The target is small ribosomal subunit protein uS7 from Halococcus morrhuae.

Target sequence: MSESEAPEPDQPAGAEEATGAKLFERWDVTGIEYDDPSTERYITVTPVEHTMGRHAGKQFQKSEISIVERLINRLMQTDENTGKKQQATRIVRNAFDLIAERTEESPVQVLVSAVENAAPREETVRLKYGGISVPQAVDVAPQRRVDQALKFIAEGTHSASFKSPTDAHEALAEQLTGAANYDVQTYAVNQKEEKERVAAAAR

Starting nanobody binder, numbered sequentially along the chain: EVQLVESGGGLVQAGGSLGLSCSASGLIFRRYIMGWYRQAPGKQREFVARIMPLGKTEYADTVKGRFTISRDNAKNTVYLQMNSLKPEDTAVYYCSSTRGLYDTYWGQGTLVTVSS

Computed backbone of the complex, before any changes:
Amino acid sequence: MSESEAPEPDQPAGAEEATGAKLFERWDVTGIEYDDPSTERYITVTPVEHTMGRHAGKQFQKSEISIVERLINRLMQTDENTGKKQQATRIVRNAFDLIAERTEESPVQVLVSAVENAAPREETVRLKYGGISVPQAVDVAPQRRVDQALKFIAEGTHSASFKSPTDAHEALAEQLTGAANYDVQTYAVNQKEEKERVAAAAR
Amino acid sequence: EVQLVESGGGLVQAGGSLGLSCSASGLIFRRYIMGWYRQAPGKQREFVARIMPLGKTEYADTVKGRFTISRDNAKNTVYLQMNSLKPEDTAVYYCSSTRGLYDTYWGQGTLVTVSS
Repeated sequence: MSESEAPEPDQPAGAEEATGAKLFERWDVTGIEYDDPSTERYITVTPVEHTMGRHAGKQFQKSEISIVERLINRLMQTDENTGKKQQATRIVRNAFDLIAERTEESPVQVLVSAVENAAPREETVRLKYGGISVPQAVDVAPQRRVDQALKFIAEGTHSASFKSPTDAHEALAEQLTGAANYDVQTYAVNQKEEKERVAAAAR
Repeated sequence: EVQLVESGGGLVQAGGSLGLSCSASGLIFRRYIMGWYRQAPGKQREFVARIMPLGKTEYADTVKGRFTISRDNAKNTVYLQMNSLKPEDTAVYYCSSTRGLYDTYWGQGTLVTVSS
């Protein structure tokens, strides 16, 4: 038996720098669990909500853009928020506060789960055979699955807040929480389920 | 194969308490809405409580304030703490798991008898 002491290493470890950077100055973006490996690399989580200035001079691919920024961009495409990125960002920020308050979960994790749950795996396309258009079931590419999930989330948010006493950020929080719960009453999950059901019937 | 196994049922005096548990296997537990239903003899199965993946709970009016549903995702287990039990709570209690319109599973049930 021995004890003893050993000289302490002098070199710093190559440990990853703990960034400390947090999305919206509040939310940790590390430790996110993904349930769907097929879409995981298309759901990028970073501590910034905008990419301007980080990749100056380079064109971004969709998969390199944070999922939060992609959601913000989709919200900008609704009639109420067209071209209003600061307003859409505020809607997302305020929705995240509600989600954290209501669920005791990270709103970043809730968003990731919501996107995974709202992403249809199959859809129909119309193929032409001699001038006749026939619906056919096809698998959806992973990037498009994520795009469609974000589309459904934004559409559900708009539908719930348009001409309603429900604010947009409250509608978004409900949409994301419902989708993360896989609640079929949620617009995004309902749209995903319907799209997959129609595709199953076309096989 | 999905399995839901209830335990904790038994005989208890009115006013007493009883804790039920339901262990799940063969599914990704954290993704499912977990719930409890009950069926008294000669009656339809009725909703008691459910808990969403993110923890939101819902209760039937007849048990609100007396029953508490909870889940432990690390143990793949859902619980029902039943307090202030009444003879009309006597039933077979069934665990359920639900995801979407088409994916609902049931346990075999555990009998709870509340004597006066």

All structures and binding outcomes here are computed predictions, and none has been measured.

## Round 1: position 52

With p.Met52Tyr in the binder's CDR2, predicted affinity increases sharply. Met52 rests against the target's Asn181, while Tyr52 keeps that contact and also reaches the target's Asp183. A broad, rigid ring probably covers this polar surface better than a flexible methionine does. The variant becomes the parent sequence.

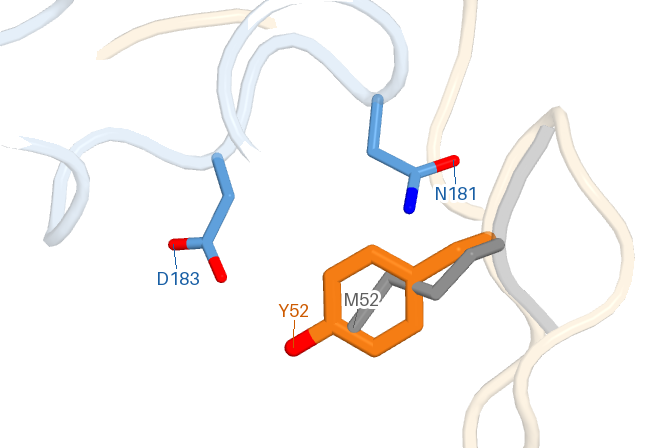
Binder replacement p.Met52Tyr beside target Asn181 and Asp183, with the old side chain in gray, the new one in orange and target residues in blue. Dashes in these pictures mark polar contacts in a single prediction; only those that persist from model to model count as bonds in the text.

## Round 2: positions 30 and 53

Together, p.Arg30Tyr in CDR1 and p.Pro53Thr in CDR2 are strongly disfavored by the calculation. In the parent sequence, Arg30 forms a salt bridge with the target's Asp35, and Pro53 lies against the target's Asn181. The variant cannot be placed reliably on the target. Tyrosine lacks the charge for the bridge, and threonine may loosen a loop that proline stiffens, but the two effects cannot be separated. Neither replacement is kept.

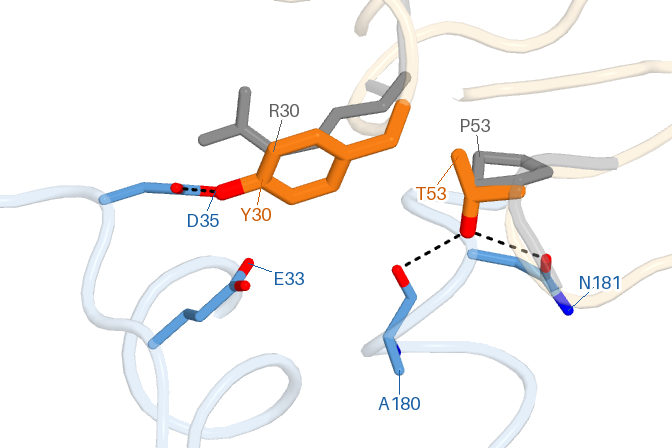
Binder replacements p.Arg30Tyr and p.Pro53Thr, with target Glu33, Asp35, Ala180 and Asn181.

## Round 3: position 54

The CDR2 replacement p.Leu54Lys is expected to give a much weaker binder. Leu54 nestles among the target's Thr103, Glu105, Val110 and Asn181, and its backbone hydrogen-bonds to Asn181. With lysine, the model settles on no dependable binding arrangement. Despite the nearby glutamate, this site seems to suit a branched nonpolar side chain, perhaps because enclosing a charge would cost it its surrounding water. Leu54 stays.

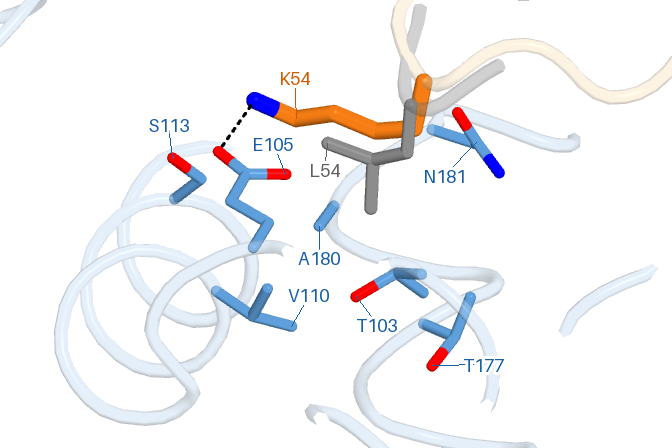
Binder replacement p.Leu54Lys, with target residues including Thr103, Glu105, Val110 and Asn181.

## Round 4: positions 100 and 102

Predicted binding is greatly reduced by the CDR3 pair p.Gly100Ile and p.Tyr102Gln. Gly100 only grazes the target's Tyr182, Val184 and Glu193, while Tyr102 hydrogen-bonds to the target's Arg197. The variant's position on the target is too uncertain for new contacts to be read. Isoleucine may crowd a spot where glycine lets the loop come close, although this round cannot exclude an effect of the glutamine. The parent sequence is retained.

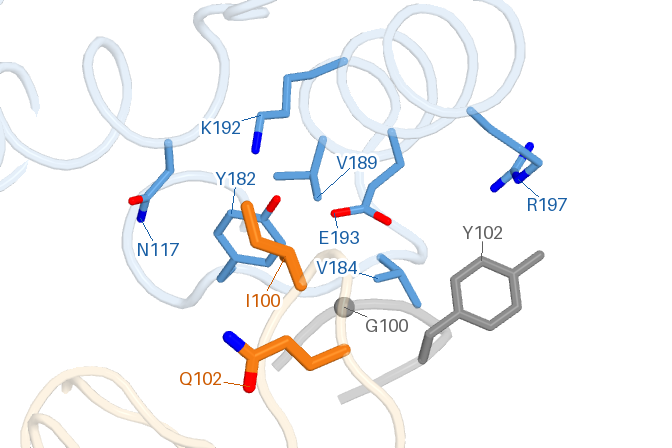
Binder replacements p.Gly100Ile and p.Tyr102Gln, laid onto the parent's pose, with target residues including Tyr182, Val184, Glu193 and Arg197.

## Round 5: positions 100 and 102 again

A variant with p.Gly100Pro and p.Tyr102Leu is predicted to bind far more weakly. Pro100 presses against the target's Tyr182, but Leu102 gives up the hydrogen bond to Arg197 and finds no lasting partner. The binder also shifts. Its Lys56 gains a salt bridge with the target's Asp183, while its Arg31 loses a hydrogen bond to the Asp35 backbone and its Leu101 leaves Val184. Proline restricts the backbone and has no amide hydrogen to donate, which could force CDR3 into a less suitable shape. Both replacements are dropped.

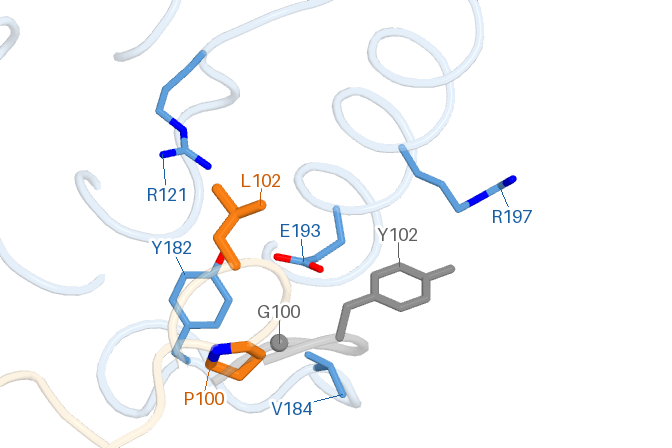
Binder replacements p.Gly100Pro and p.Tyr102Leu, with target residues including Tyr182, Val184 and Arg197.

## Round 6: position 102

On its own, p.Tyr102Thr leaves predicted binding essentially unchanged. The hydrogen bond from Tyr102 to the target's Arg197 disappears, and Thr102 makes no consistent contact in its place. That bond therefore seems dispensable. This points to position 100 as the likelier source of the losses in rounds 4 and 5, though those rounds place different residues at 102. The parent sequence keeps Tyr102.

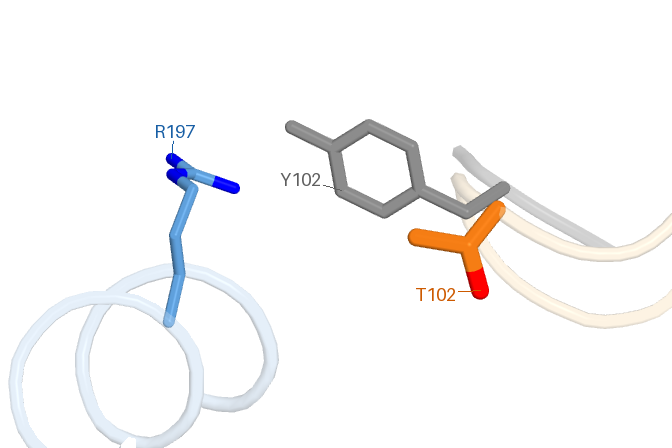
Binder replacement p.Tyr102Thr, with target Arg197.

## Round 7: positions 52 and 54

Predicted affinity decreases steeply when p.Tyr52Asp is combined with p.Leu54Arg. In the parent sequence, Tyr52 covers the target's Asn181 and Asp183, and Leu54 fills the site by Val110. The variant yields no trustworthy model of the complex. Aspartate could be repelled by Asp183, and arginine brings a charge to the position where lysine fares poorly. Either could be responsible, and neither is carried forward.

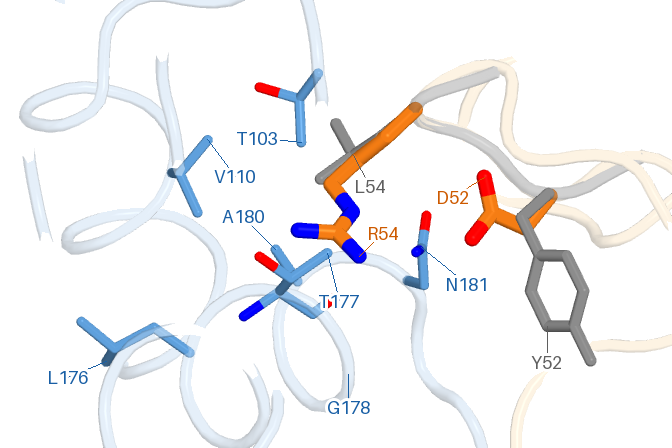
Binder replacements p.Tyr52Asp and p.Leu54Arg, laid onto the parent's pose, with target residues including Thr103, Val110, Ala180 and Asn181.

## Round 8: positions 31 and 101

The calculation favors p.Arg31Lys in CDR1 combined with p.Leu101Arg in CDR3. Lys31 still leans on the target's Asp35, but without the salt bridge and backbone hydrogen bond that Arg31 makes there. Where Leu101 offers a nonpolar contact with the target's Val184, Arg101 hydrogen-bonds to Asn190 and makes a backbone hydrogen bond with Glu193. A long, positive side chain plausibly suits this polar helix and its glutamates. The contacts suggest Arg101 as the source of the gain, but neither replacement is tested alone. Both enter the parent sequence.

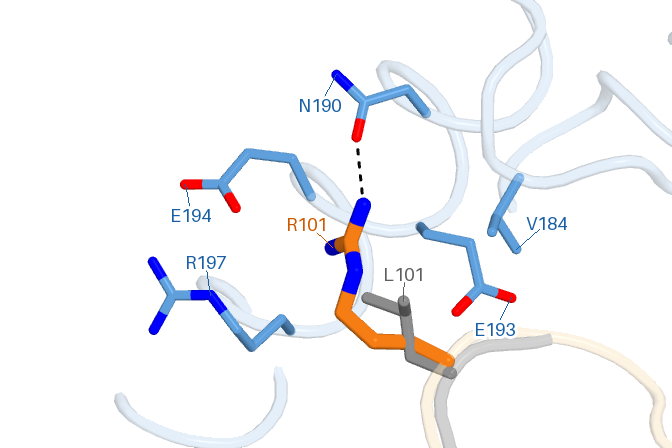
Binder replacement p.Leu101Arg, with target Val184, Asn190, Glu193, Glu194 and Arg197.

## Round 9: positions 56 and 104

With p.Lys56Gln in CDR2 and p.Thr104Ile in CDR3, the design is expected to be a stronger binder. Lys56 has no persistent partner, and Gln56 merely brushes the target's Arg102, Thr103, Thr177 and Asn181. Position 104 stays out of regular contact before and after.

The clearer changes lie elsewhere. The binder's Ile33 now meets the target's Asp183, Gly100 forms a backbone-to-backbone hydrogen bond with Tyr182, and Arg101 gains a salt bridge with Glu194. The replacements may help the loops settle, but their own contacts do not explain the gain or show which matters. This variant becomes the parent sequence.

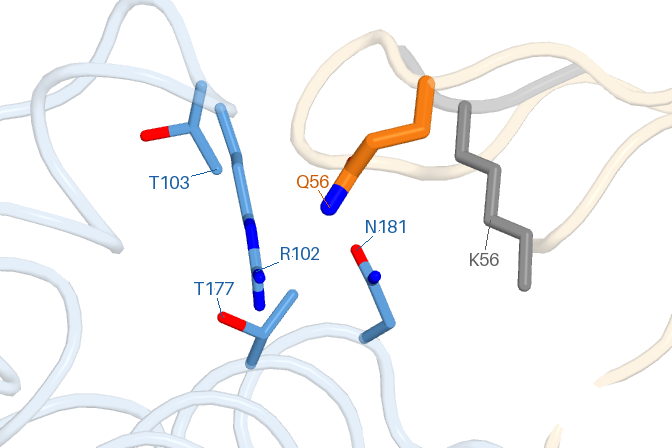
Binder replacement p.Lys56Gln, with target Arg102, Thr103, Thr177 and Asn181.

## Round 10: position 52

After p.Tyr52Gly, the design is predicted to bind much more weakly. Tyr52 lies against the target's Asn181, which glycine hardly reaches. Elsewhere, the binder's Lys31, Leu54 and Arg101 lose their contacts with Asp35, Ala180 and Val184, respectively. The binder's Arg50 gains a salt bridge with Asp183 and its Gln56 settles against Thr177, but these apparently do not compensate. The ring seems to support the fit well beyond its own contact, and Tyr52 is retained.

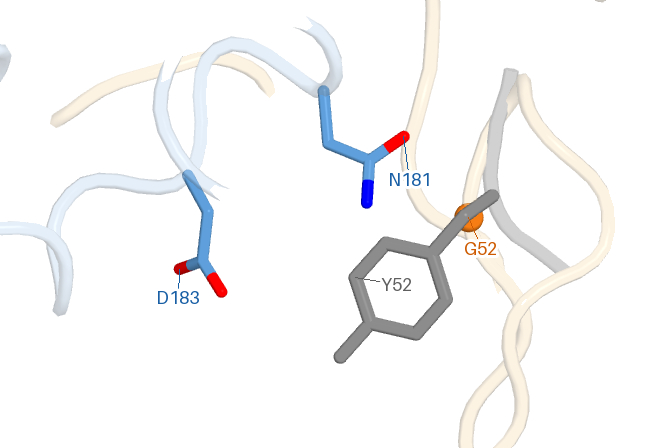
Binder replacement p.Tyr52Gly, with target Asn181 and Asp183.

## Round 11: positions 56 and 99

Pairing p.Gln56Arg with the CDR3 replacement p.Arg99Leu causes a large drop in predicted affinity. Arg56 trades the faint contacts of glutamine for an equally faint one with the target's Asp183. Leu99 preserves the contact that Arg99 makes with the target's Tyr182, but its nonpolar side chain cannot hydrogen-bond to Asn117. The Ile33, Gly100 and Arg101 interactions gained in round 9 also vanish. Losing the link to Asn117 may unsettle CDR3, though Arg56 could contribute too. The parent sequence stands.

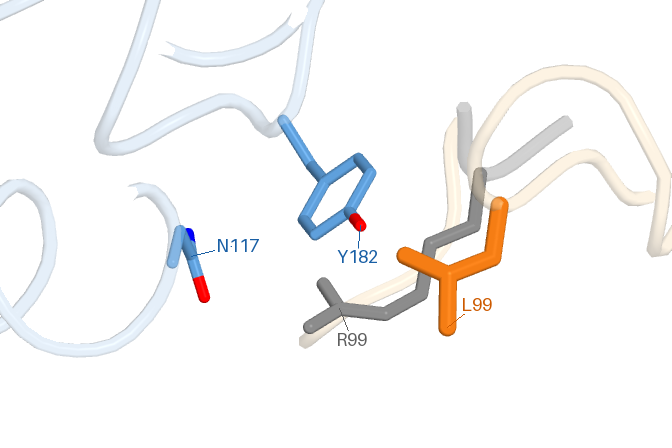
Binder replacement p.Arg99Leu, with target Asn117 and Tyr182.

## Round 12: position 52

Predicted binding is about the same with p.Tyr52Phe. Phenylalanine rests on the target's Asn181, as tyrosine does, and also touches Asp183. The hydroxyl thus appears unnecessary. Given the results for methionine and glycine, the aromatic ring is probably what counts. With no clear gain, Tyr52 remains.

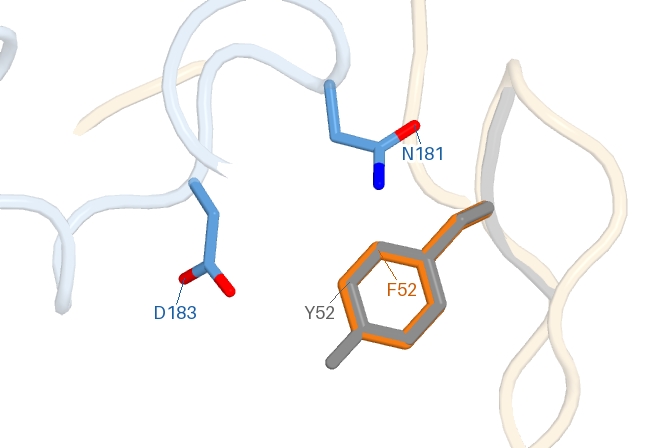
Binder replacement p.Tyr52Phe, with target Asn181 and Asp183.

## Round 13: positions 52 and 99

The combination of p.Tyr52Ser and p.Arg99Lys is heavily disfavored by the calculation. Ser52 swaps the ring's contact with the target's Asn181 for a hydrogen bond. Lys99 keeps the positive charge and the contact with the target's Tyr182, but loses arginine's hydrogen bond to Asn117.

In CDR1, Ile28 now touches the target's Asp35, and Arg30 forms a salt bridge and a hydrogen bond with the target's Glu33. However, Ile33 leaves Asp183, and the backbone hydrogen bonds from Gly100 to Tyr182 and Arg101 to Glu193 are lost. Peripheral gains seem unable to offset a looser center. Either replacement could be the cause, and both are set aside.

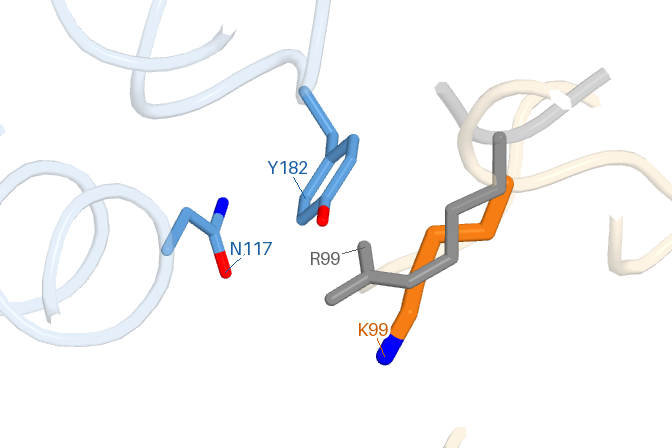
Binder replacement p.Arg99Lys, with target Asn117 and Tyr182.

## Round 14: positions 33 and 56

Predicted binding is reduced with p.Ile33Glu in CDR1 and p.Gln56Arg in CDR2. Ile33 sits against the target's Asp183, whereas Glu33 holds no stable contact, possibly because the like charges repel. Arg56 goes beyond glutamine's light contacts to form a salt bridge with Asp183. Meanwhile, the binder's Leu54 loses touch with Thr103 and Ala180, and Gly100 loses its hydrogen bond to Tyr182. The new bridge apparently does not cover these losses, which cannot be assigned to one replacement. Neither is adopted.

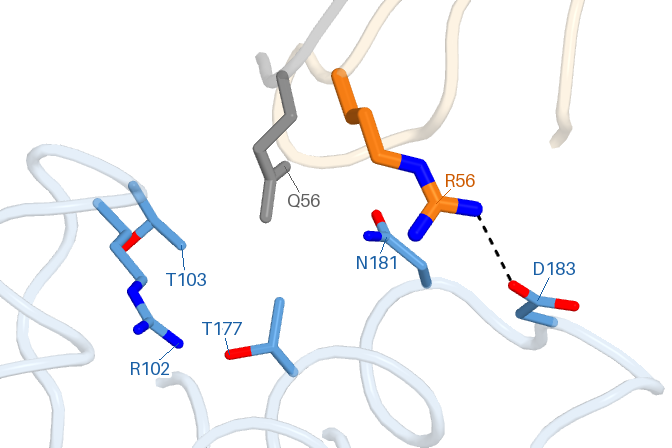
Binder replacement p.Gln56Arg, with target residues including Arg102, Thr177, Asn181 and Asp183.

## Round 15: positions 52 and 102

A design carrying p.Tyr52Trp and p.Tyr102Arg is expected to be a weaker binder. Trp52 maintains the contact with the target's Asn181. Tyr102 lies against the target's Glu193 in this parent sequence, but Arg102 finds no regular partner. The binder also loses the Ile33 contact with Asp183 and the backbone hydrogen bonds from Gly100 to Tyr182 and Arg101 to Glu193. Tryptophan may be too bulky, or the new arginine may be repelled by the target's Arg197; the round cannot distinguish these explanations. The parent sequence is kept.

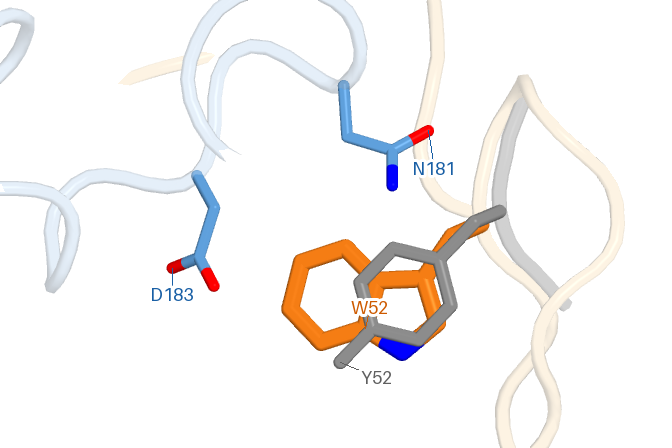
Binder replacement p.Tyr52Trp, with target Asn181 and Asp183.

## The resulting design

The best design overall comes from round 9 and carries p.Arg31Lys, p.Met52Tyr, p.Lys56Gln, p.Leu101Arg and p.Thr104Ile. Its interface is modelled with confidence, and it is predicted to bind far more tightly than the starting nanobody.

Final sequence: EVQLVESGGGLVQAGGSLGLSCSASGLIFRKYIMGWYRQAPGKQREFVARIYPLGQTEYADTVKGRFTISRDNAKNTVYLQMNSLKPEDTAVYYCSSTRGRYDIYWGQGTLVTVSS

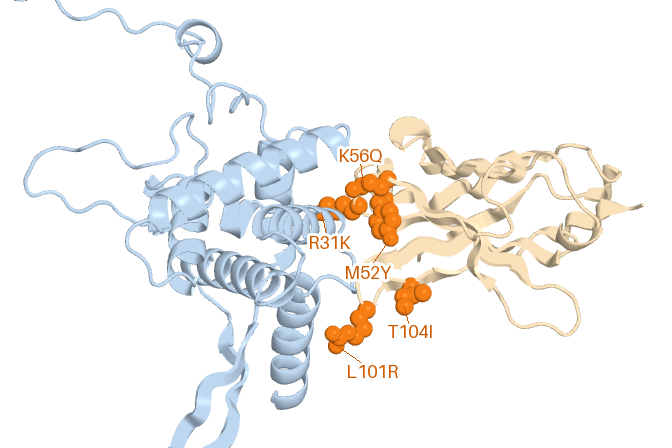
The whole final complex, with the target in pale blue, the binder in pale orange and side chains that differ from the start as orange spheres.

## What the predictions favor

The predictions favor a binder centered on the target's Asn181 to Val184 stretch. In CDR2, that means tyrosine or phenylalanine at 52, with Pro53 beside it against Asn181. Nonpolar Leu54 fills the site formed by the target's Thr103, Glu105, Val110, Thr177, Ala180 and Asn181. The evidence is most direct at 52 and 54, where replacements are tested singly.

In CDR3, the favored design has Arg99 linking the target's Asn117 and Tyr182, and Gly100 bringing the backbone close enough to hydrogen-bond to Tyr182. Arg101 lies along Val184, hydrogen-bonds to Asn190 and forms salt bridges with Glu193 and Glu194, despite the like charge of nearby Arg197. In CDR1, Arg30 and Lys31 meet the target's Asp35, while Ile33 covers Asp183. These preferences, like those for Gln56 and Ile104, rest on contacts and paired replacements. Position 102 tolerates threonine in the one parent where it is tried.

The calculations argue against removing the ring at 52 or putting a positive charge at 54. More tentatively, they disfavor replacing Arg99 or Gly100, or placing an acidic residue opposite the target's Asp183. A new salt bridge to Asp183 is no sign of progress in itself, since each variant that gains one also loses other contacts and has lower predicted affinity.